User: Here is the target, a bacterial DUF3764 domain-containing protein: MTETTVLDFRLSNSFEEYRDHMNAPEQQAMFAQMGVSTFYIGVCKDDPTRATVMFQGPENVLHDVFINPETKPVVEASGHVYDGTVITRWLA

And the starting design, a 64-residue minibinder: PPLFEPKDEKSFLYYLPLMIIIIRYLRRRRRERGGLSEEEERIERRLERARRPLLREYERRRAQ

Predicted complex (target, then binder):
């Protein structure tokens, strides 16, 4: 069963910088190694410091990796502000 | 062949630690749930294959 994980969060950099990091071939290869793919990366039209990313992948993997506290510095290297991230999870 | 080849500091400072975090998570999940799904097993295998050359190159550079 596949799981969609939606992350809604603040940026510490510009959306252009965040998007470029997320779209880098190495980062996309890393997601592929995890069995996940991004199918949406966007910025809030009314607030350029707010972004949303949507992942598709196997159940639990993205979510459980994200909530591991050791992951925080890795996530924040992209400009994604870890604290305050809203996670929603969807099954198909 | 692995998706990553060691070519810059980002591989060692960002991708190697992330691979280690995920592999450690999968190993803990195996212990707690008595196994991994087929897909989780594939993920662990891919990450171990990618991690090994990065770690080997990292250790080689540190020894010099």
């Amino acid at each position: 069963m596949t799981e969609t994980t939606v992350l809604d969060f603040r940026l510490s950099n510009s959306f252009e910088e965040y998007r470029d990091h997320m779209n880098a071939p190495e980062q996309q290869a890393m997601f592929a190694q995890m069995g996940v793919s991004t199918f949406y990366i966007g910025v809030c039209k009314d607030d350029p410091t707010r972004a949303t990313v949507m992942f598709q992948g196997p159940e639990n993997v993205l979510h459980d990796v994200f909530i591991n506290p050791e992951t925080k510095p890795v996530v924040e290297a992209s400009g994604h502000v870890y604290d305050g991230t809203v996670i929603t999870r969807w099954l198909a | 062949p692995p998706l990553f080849e060691p070519k810059d500091e980002k591989s060692f400072l960002y991708y190697l630690p992330l691979m280690i975090i995920i592999i450690r998570y999968l190993r803990r999940r195996r212990r707690e749930r008595g196994g991994l799904s087929e897909e989780e097993e594939r993920i662990e295998r891919r990450l171990e294959r990618a991690r090994r050359p990065l770690l080997r190159e990292y250790e080689r550079r540190r020894a010099q």

Where do they meet?

Expert: The binder's opening loop and two helices cover a mostly helical site. Target M30, M34, V65 and V74 form a hydrophobic patch under binder L18, M19 and I22. Around it, binder Y14 and Y15 hydrogen-bond to target Q27, while binder R24 and R29 form salt bridges with target E70 and D64. All structures and outcomes here are computed predictions, not measured results.

User: What happens in the first trial, with Y14N, Y15F and L55R?

Expert: The modelled interface deteriorates sharply, and no reliable binding pose emerges. Replacing the tyrosines removes hydroxyls able to bond to target Q27, while binder L55 has no stable contact to lose. The effects cannot be separated, and the start remains the running best.

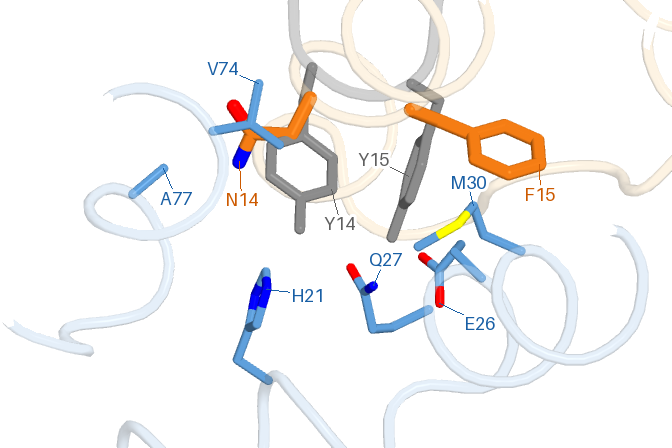
Y14N and Y15F near target Q27, M30 and V74, with old side chains gray, new ones orange and target residues blue. Each close-up shows one of several predicted models, with close polar atoms joined by dashes; a bond that most other predictions lack is treated as absent in the text.

User: And Y15F with P1L and A50V?

Expert: The calculation disfavors them. Binder L1 gains contact with target A32 and Q33, but F15, though packed like the tyrosine, loses the hydrogen bonds to target Q27. Position 50 only grazes target Q33 either way. The lost bonds may matter, but no change is isolated.

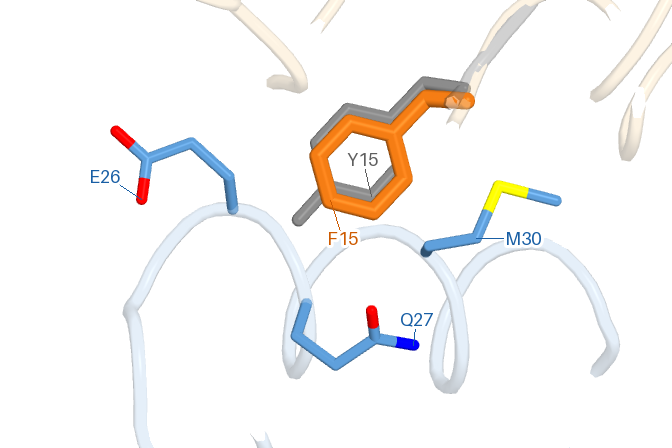
Y15F beside target E26, Q27 and M30.

User: What about L3E alone?

Expert: The modelled interface improves, making this the running best. In the opening loop, leucine rests on target A29 and Q33, whereas glutamate hardly reaches them. The contacts don't explain the gain; perhaps this position suits a water-facing side chain.

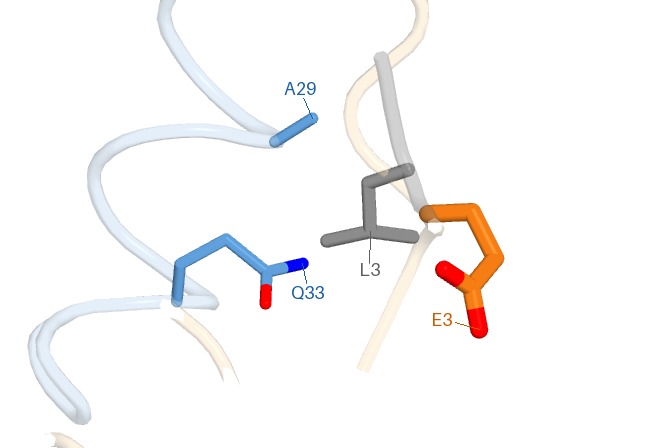
L3E beside target A29 and Q33.

User: How do F4V, L18M and L55R fare?

Expert: They are strongly disfavored, and the binder cannot be placed with confidence. Beforehand, binder F4 lies against target E26 and M30, and binder L18 against target M30 and V74. L55R also appears in the first trial, which makes it a suspect without proving anything.

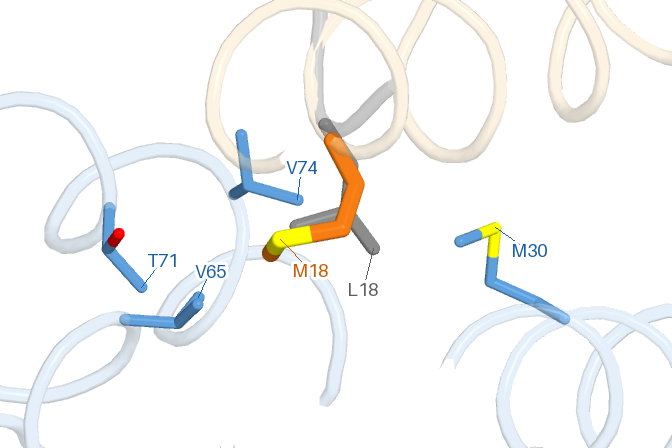
L18M among target M30, V65, T71 and V74.

User: Suppose L18M comes with I22V and R28E.

Expert: That set is favored and becomes the running best. On the first helix, M18 still covers target M30 and V74, and the smaller V22 still meets target M34 and V65. E28 gives up a faint contact with target N68. Binder Y25 now settles against target V61 and V65, so the helix may sit better on the hydrophobic patch, although binder Y15 loses hydrogen bonding to target Q27.

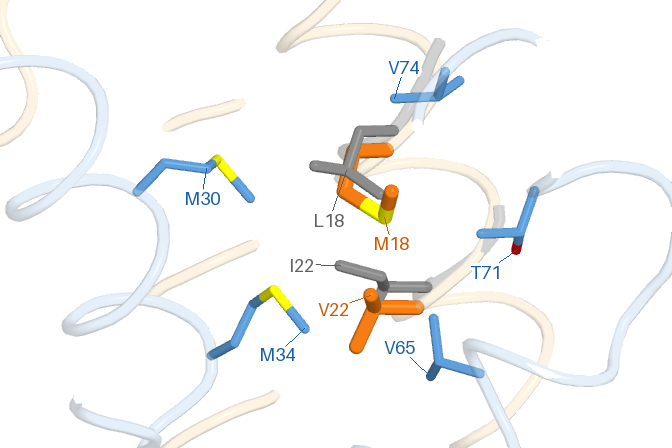
L18M and I22V with target M30, M34, V65 and V74.

User: What comes of F4Y, V22T and R29E?

Expert: The modelled interface deteriorates. Binder residue 4 shifts from target M30 to E26, the more polar T22 loses target M34, and E29 gives up both target N60 and the salt bridge to D64. Weaker hydrophobic packing and an acid placed near an acid are both plausible causes.

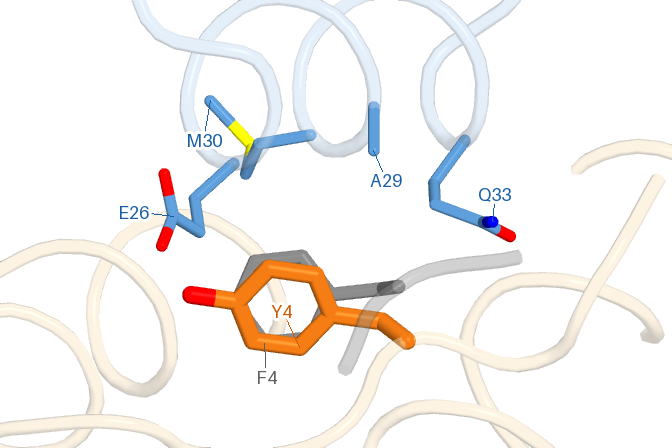
F4Y near target E26, A29, M30 and Q33.

User: What do Y14N and Y15F do on the running best?

Expert: The calculation favors the pair, and both carry forward. Binder N14 loses the tyrosine's hydrogen bond to target Q27 and only skims target V74 and A77. F15 keeps the ring against target E26, Q27 and M30, while binder M18 and I21 gain target T71. The hydroxyls seem dispensable here. The contrast with the first trial could reflect the absence of L55R or the changes adopted since.

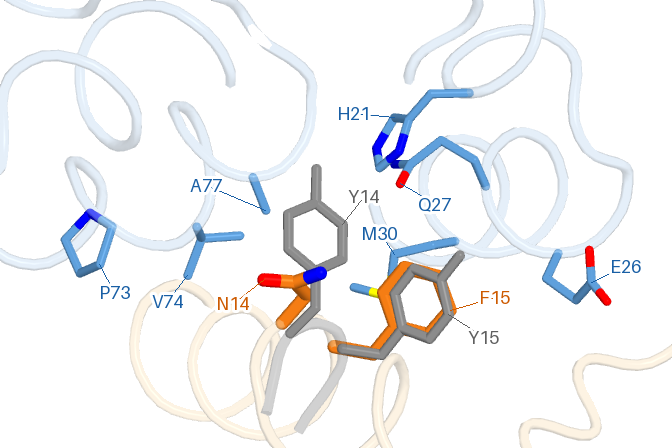
Y14N and Y15F with target E26, Q27, M30, V74 and A77.

User: How about P17S, M18G and I43V?

Expert: The modelled interface deteriorates greatly, leaving no dependable pose. Glycine removes the side chain that covers target M30, T71 and V74, and tends to loosen helices. That is a likely cause, but I43V also shortens a side chain that meets target M34 and G35, and P17S replaces a residue that brushes target V74.

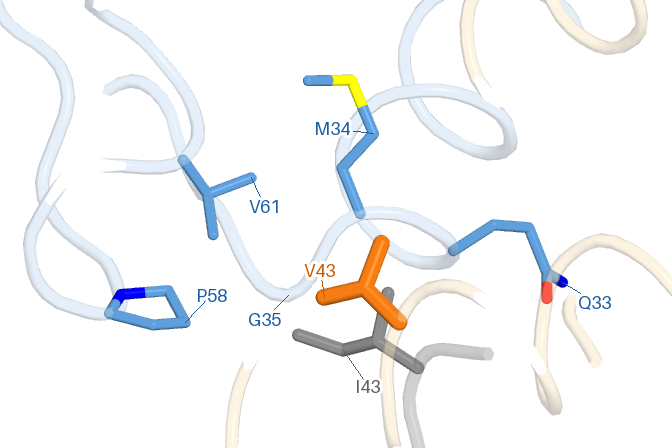
I43V near target M34, G35 and P58.

User: And A50V by itself?

Expert: It is strongly disfavored. Alanine, on the second helix, lightly touches target Q33; valine makes no lasting contact. Elsewhere, binder F4 loses target M30, and binder M18 and I21 lose target T71. The branched side chain may disturb how the binder sits, and may also have contributed in the second trial.

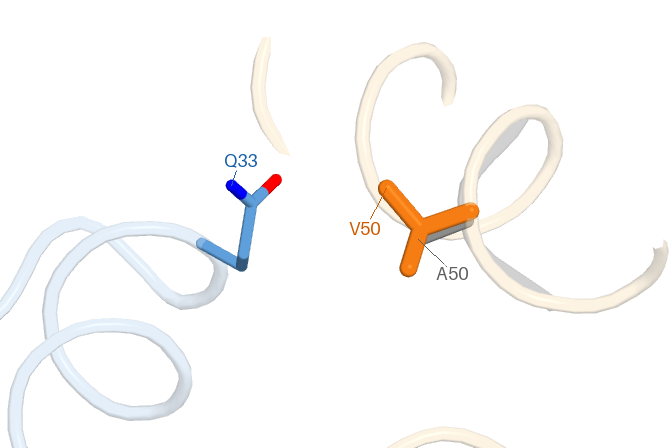
A50V beside target Q33.

User: What about A50G together with I43T?

Expert: The calculation disfavors this heavily and finds no trustworthy pose. Threonine puts a polar group where isoleucine meets target M34 and G35, and glycine may destabilize the second helix. Either could be responsible.

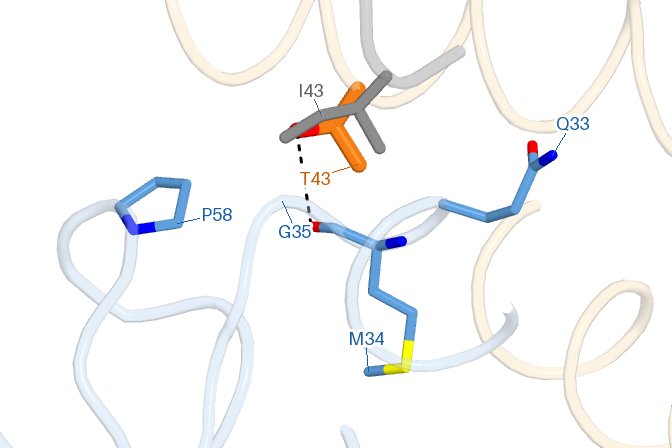
I43T near target Q33, M34, G35 and P58.

User: What does K10L do?

Expert: The modelled interface is essentially unchanged, so the running best keeps lysine. It only grazes target H21 and A24, and leucine finds no steady partner, suggesting a peripheral position on the first helix.

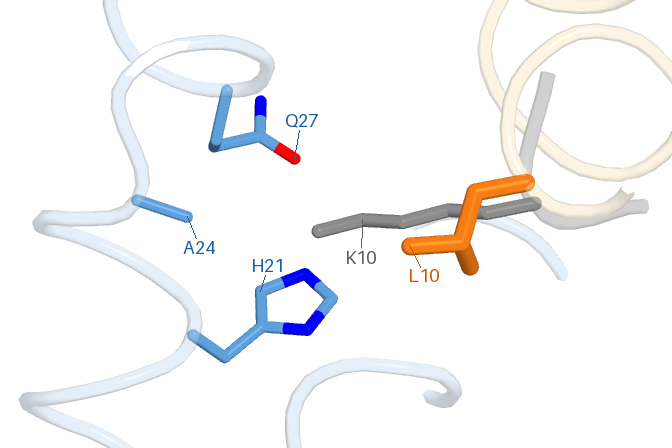
K10L near target H21, A24 and Q27.

User: And F4V with I20R?

Expert: The modelled interface improves, and both changes stay. Binder V4 retains target A29 and M30 but releases Q33, while R20 just reaches target E70, where isoleucine has no steady contact. Binder K7 gains target E26 and binder R46 bonds to the backbone of target Q33, although the contacts with target T71 lapse. A smaller residue may let the loop settle differently. F4V and L18M have now each appeared in a favored set, deepening the suspicion of L55R.

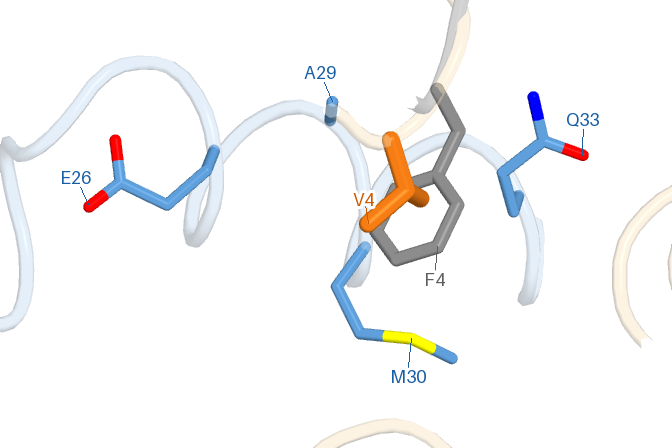
F4V with target E26, A29, M30 and Q33.

User: How does a trial of R20Q and A50R turn out?

Expert: It is disfavored by a wide margin. Binder Q20 loses the faint touch on target E70, and R50 does no more than alanine at target Q33. Binder P1 loses target A32, while P2 loses target A29 and its backbone hydrogen bond to target Q33. As with valine, extra bulk at 50 may displace the loop, though R20Q could contribute.

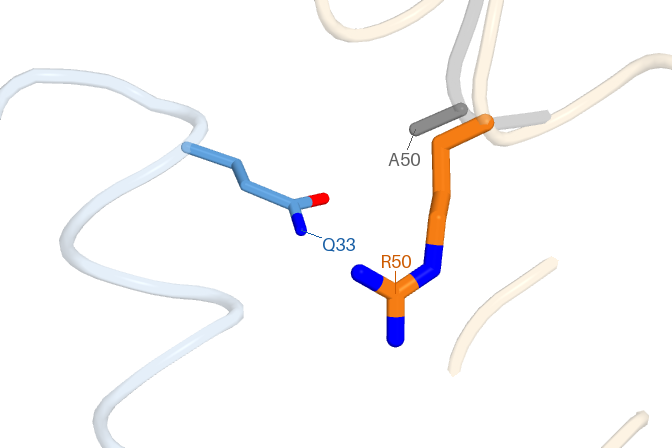
A50R beside target Q33.

User: What about Y25K and R29N?

Expert: The modelled interface deteriorates severely, with no convincing placement of the binder. In the running best, Y25 lies on target V61, D64 and V65 and hydrogen-bonds to D64, while binder R29 meets target N60 and pairs with D64. Lysine probably cannot replace the ring's broad surface, and asparagine lacks arginine's charge and reach.

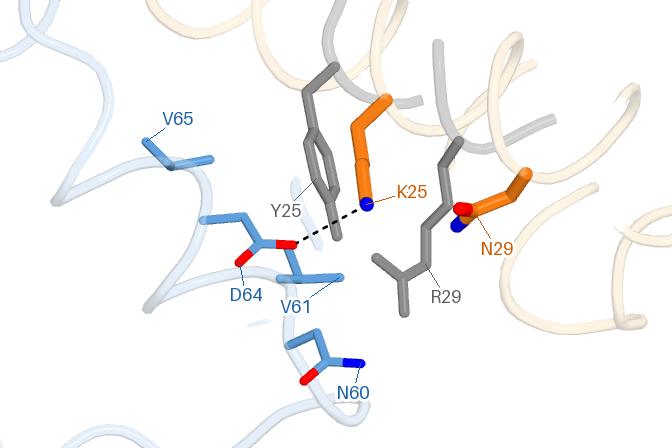
Y25K and R29N with target N60, V61, D64 and V65.

User: And E5V, F12Y and L47M?

Expert: These are favored and enter the running best. On the second helix, leucine meets only target Q33, whereas the longer, flexible methionine also reaches target M30 and M34. Binder position 5 still just brushes target E26, and position 12 still has no stable contact. L47M is thus the likeliest contributor, though it is not tested alone.

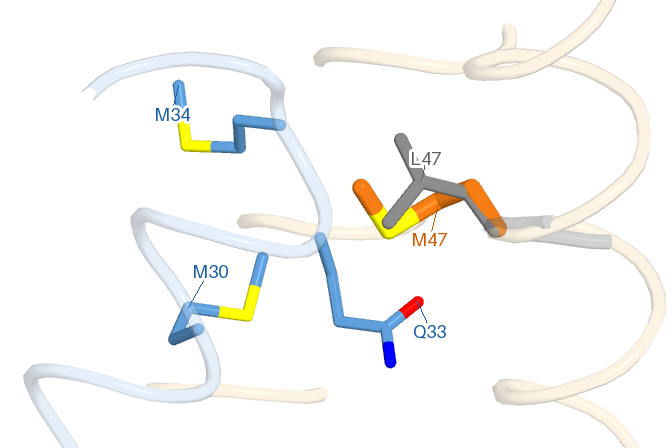
L47M with target M30, Q33 and M34.

User: What happens with V4W, R29K and I43Y?

Expert: The calculation strongly disfavors them. Binder Y43 hydrogen-bonds to the backbone of target M34 and reaches target P58 and V61, but W4 trades target A29 for Q33, and K29 scarcely meets target N60. Binder P1 and P2 lose their packing on target A29, A32 and Q33, and binder D8 approaches the like-charged target E26. Tryptophan may push the loop aside, outweighing the new contacts.

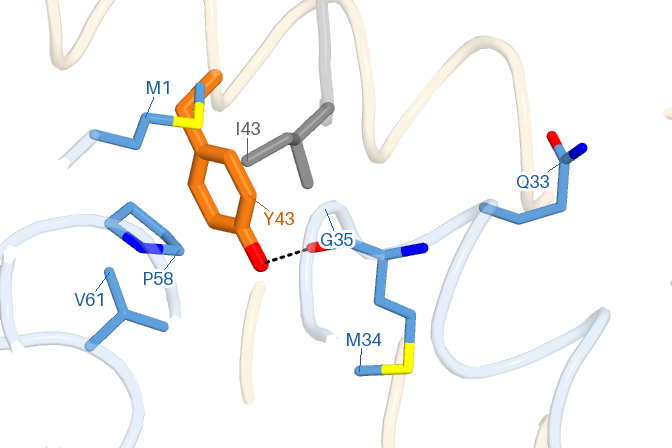
I43Y with target M34, G35, P58 and V61.

User: Which design is best overall?

Expert: The one carrying L3E, F4V, E5V, F12Y, Y14N, Y15F, L18M, I20R, I22V, R28E and L47M. It is strongly favored over the start, and its interface is predicted with confidence: PPEVVPKDEKSYLNFLPMMRIVIRYLRERRRERGGLSEEEERIERRMERARRPLLREYERRRAQ

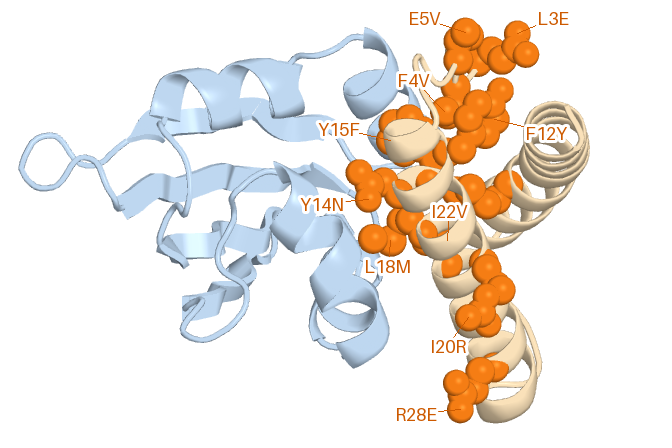
The final complex, with the target pale blue, the binder pale orange and side chains that differ from the start as orange spheres.

User: So what does this target want from a binder?

Expert: The predictions favor hydrophobic cover over target M30, M34, V65 and V74. The binder supplies an aromatic ring at 15, flexible methionines at 18, 19 and 47, and branched nonpolar side chains at 22 and 43.

At the rim, they favor designs with tyrosine at 25 against target V61, D64 and V65, and with basic residues facing acids: binder K7 at target E26 and binder R24 at target E70. Binder R46 bonds to the backbone of target A32 and Q33, and binder R29 rests on target N60. The opening loop lies along target A29, A32 and Q33, using P1, P2 and a compact V4.

The predictions also favor keeping alanine at 50, despite its slight contact. Less certainly, because these changes come in groups, they argue against glycine at 18, threonine at 22 or 43, tyrosine or tryptophan at 4, arginine at 55, and replacing Y25 or R29.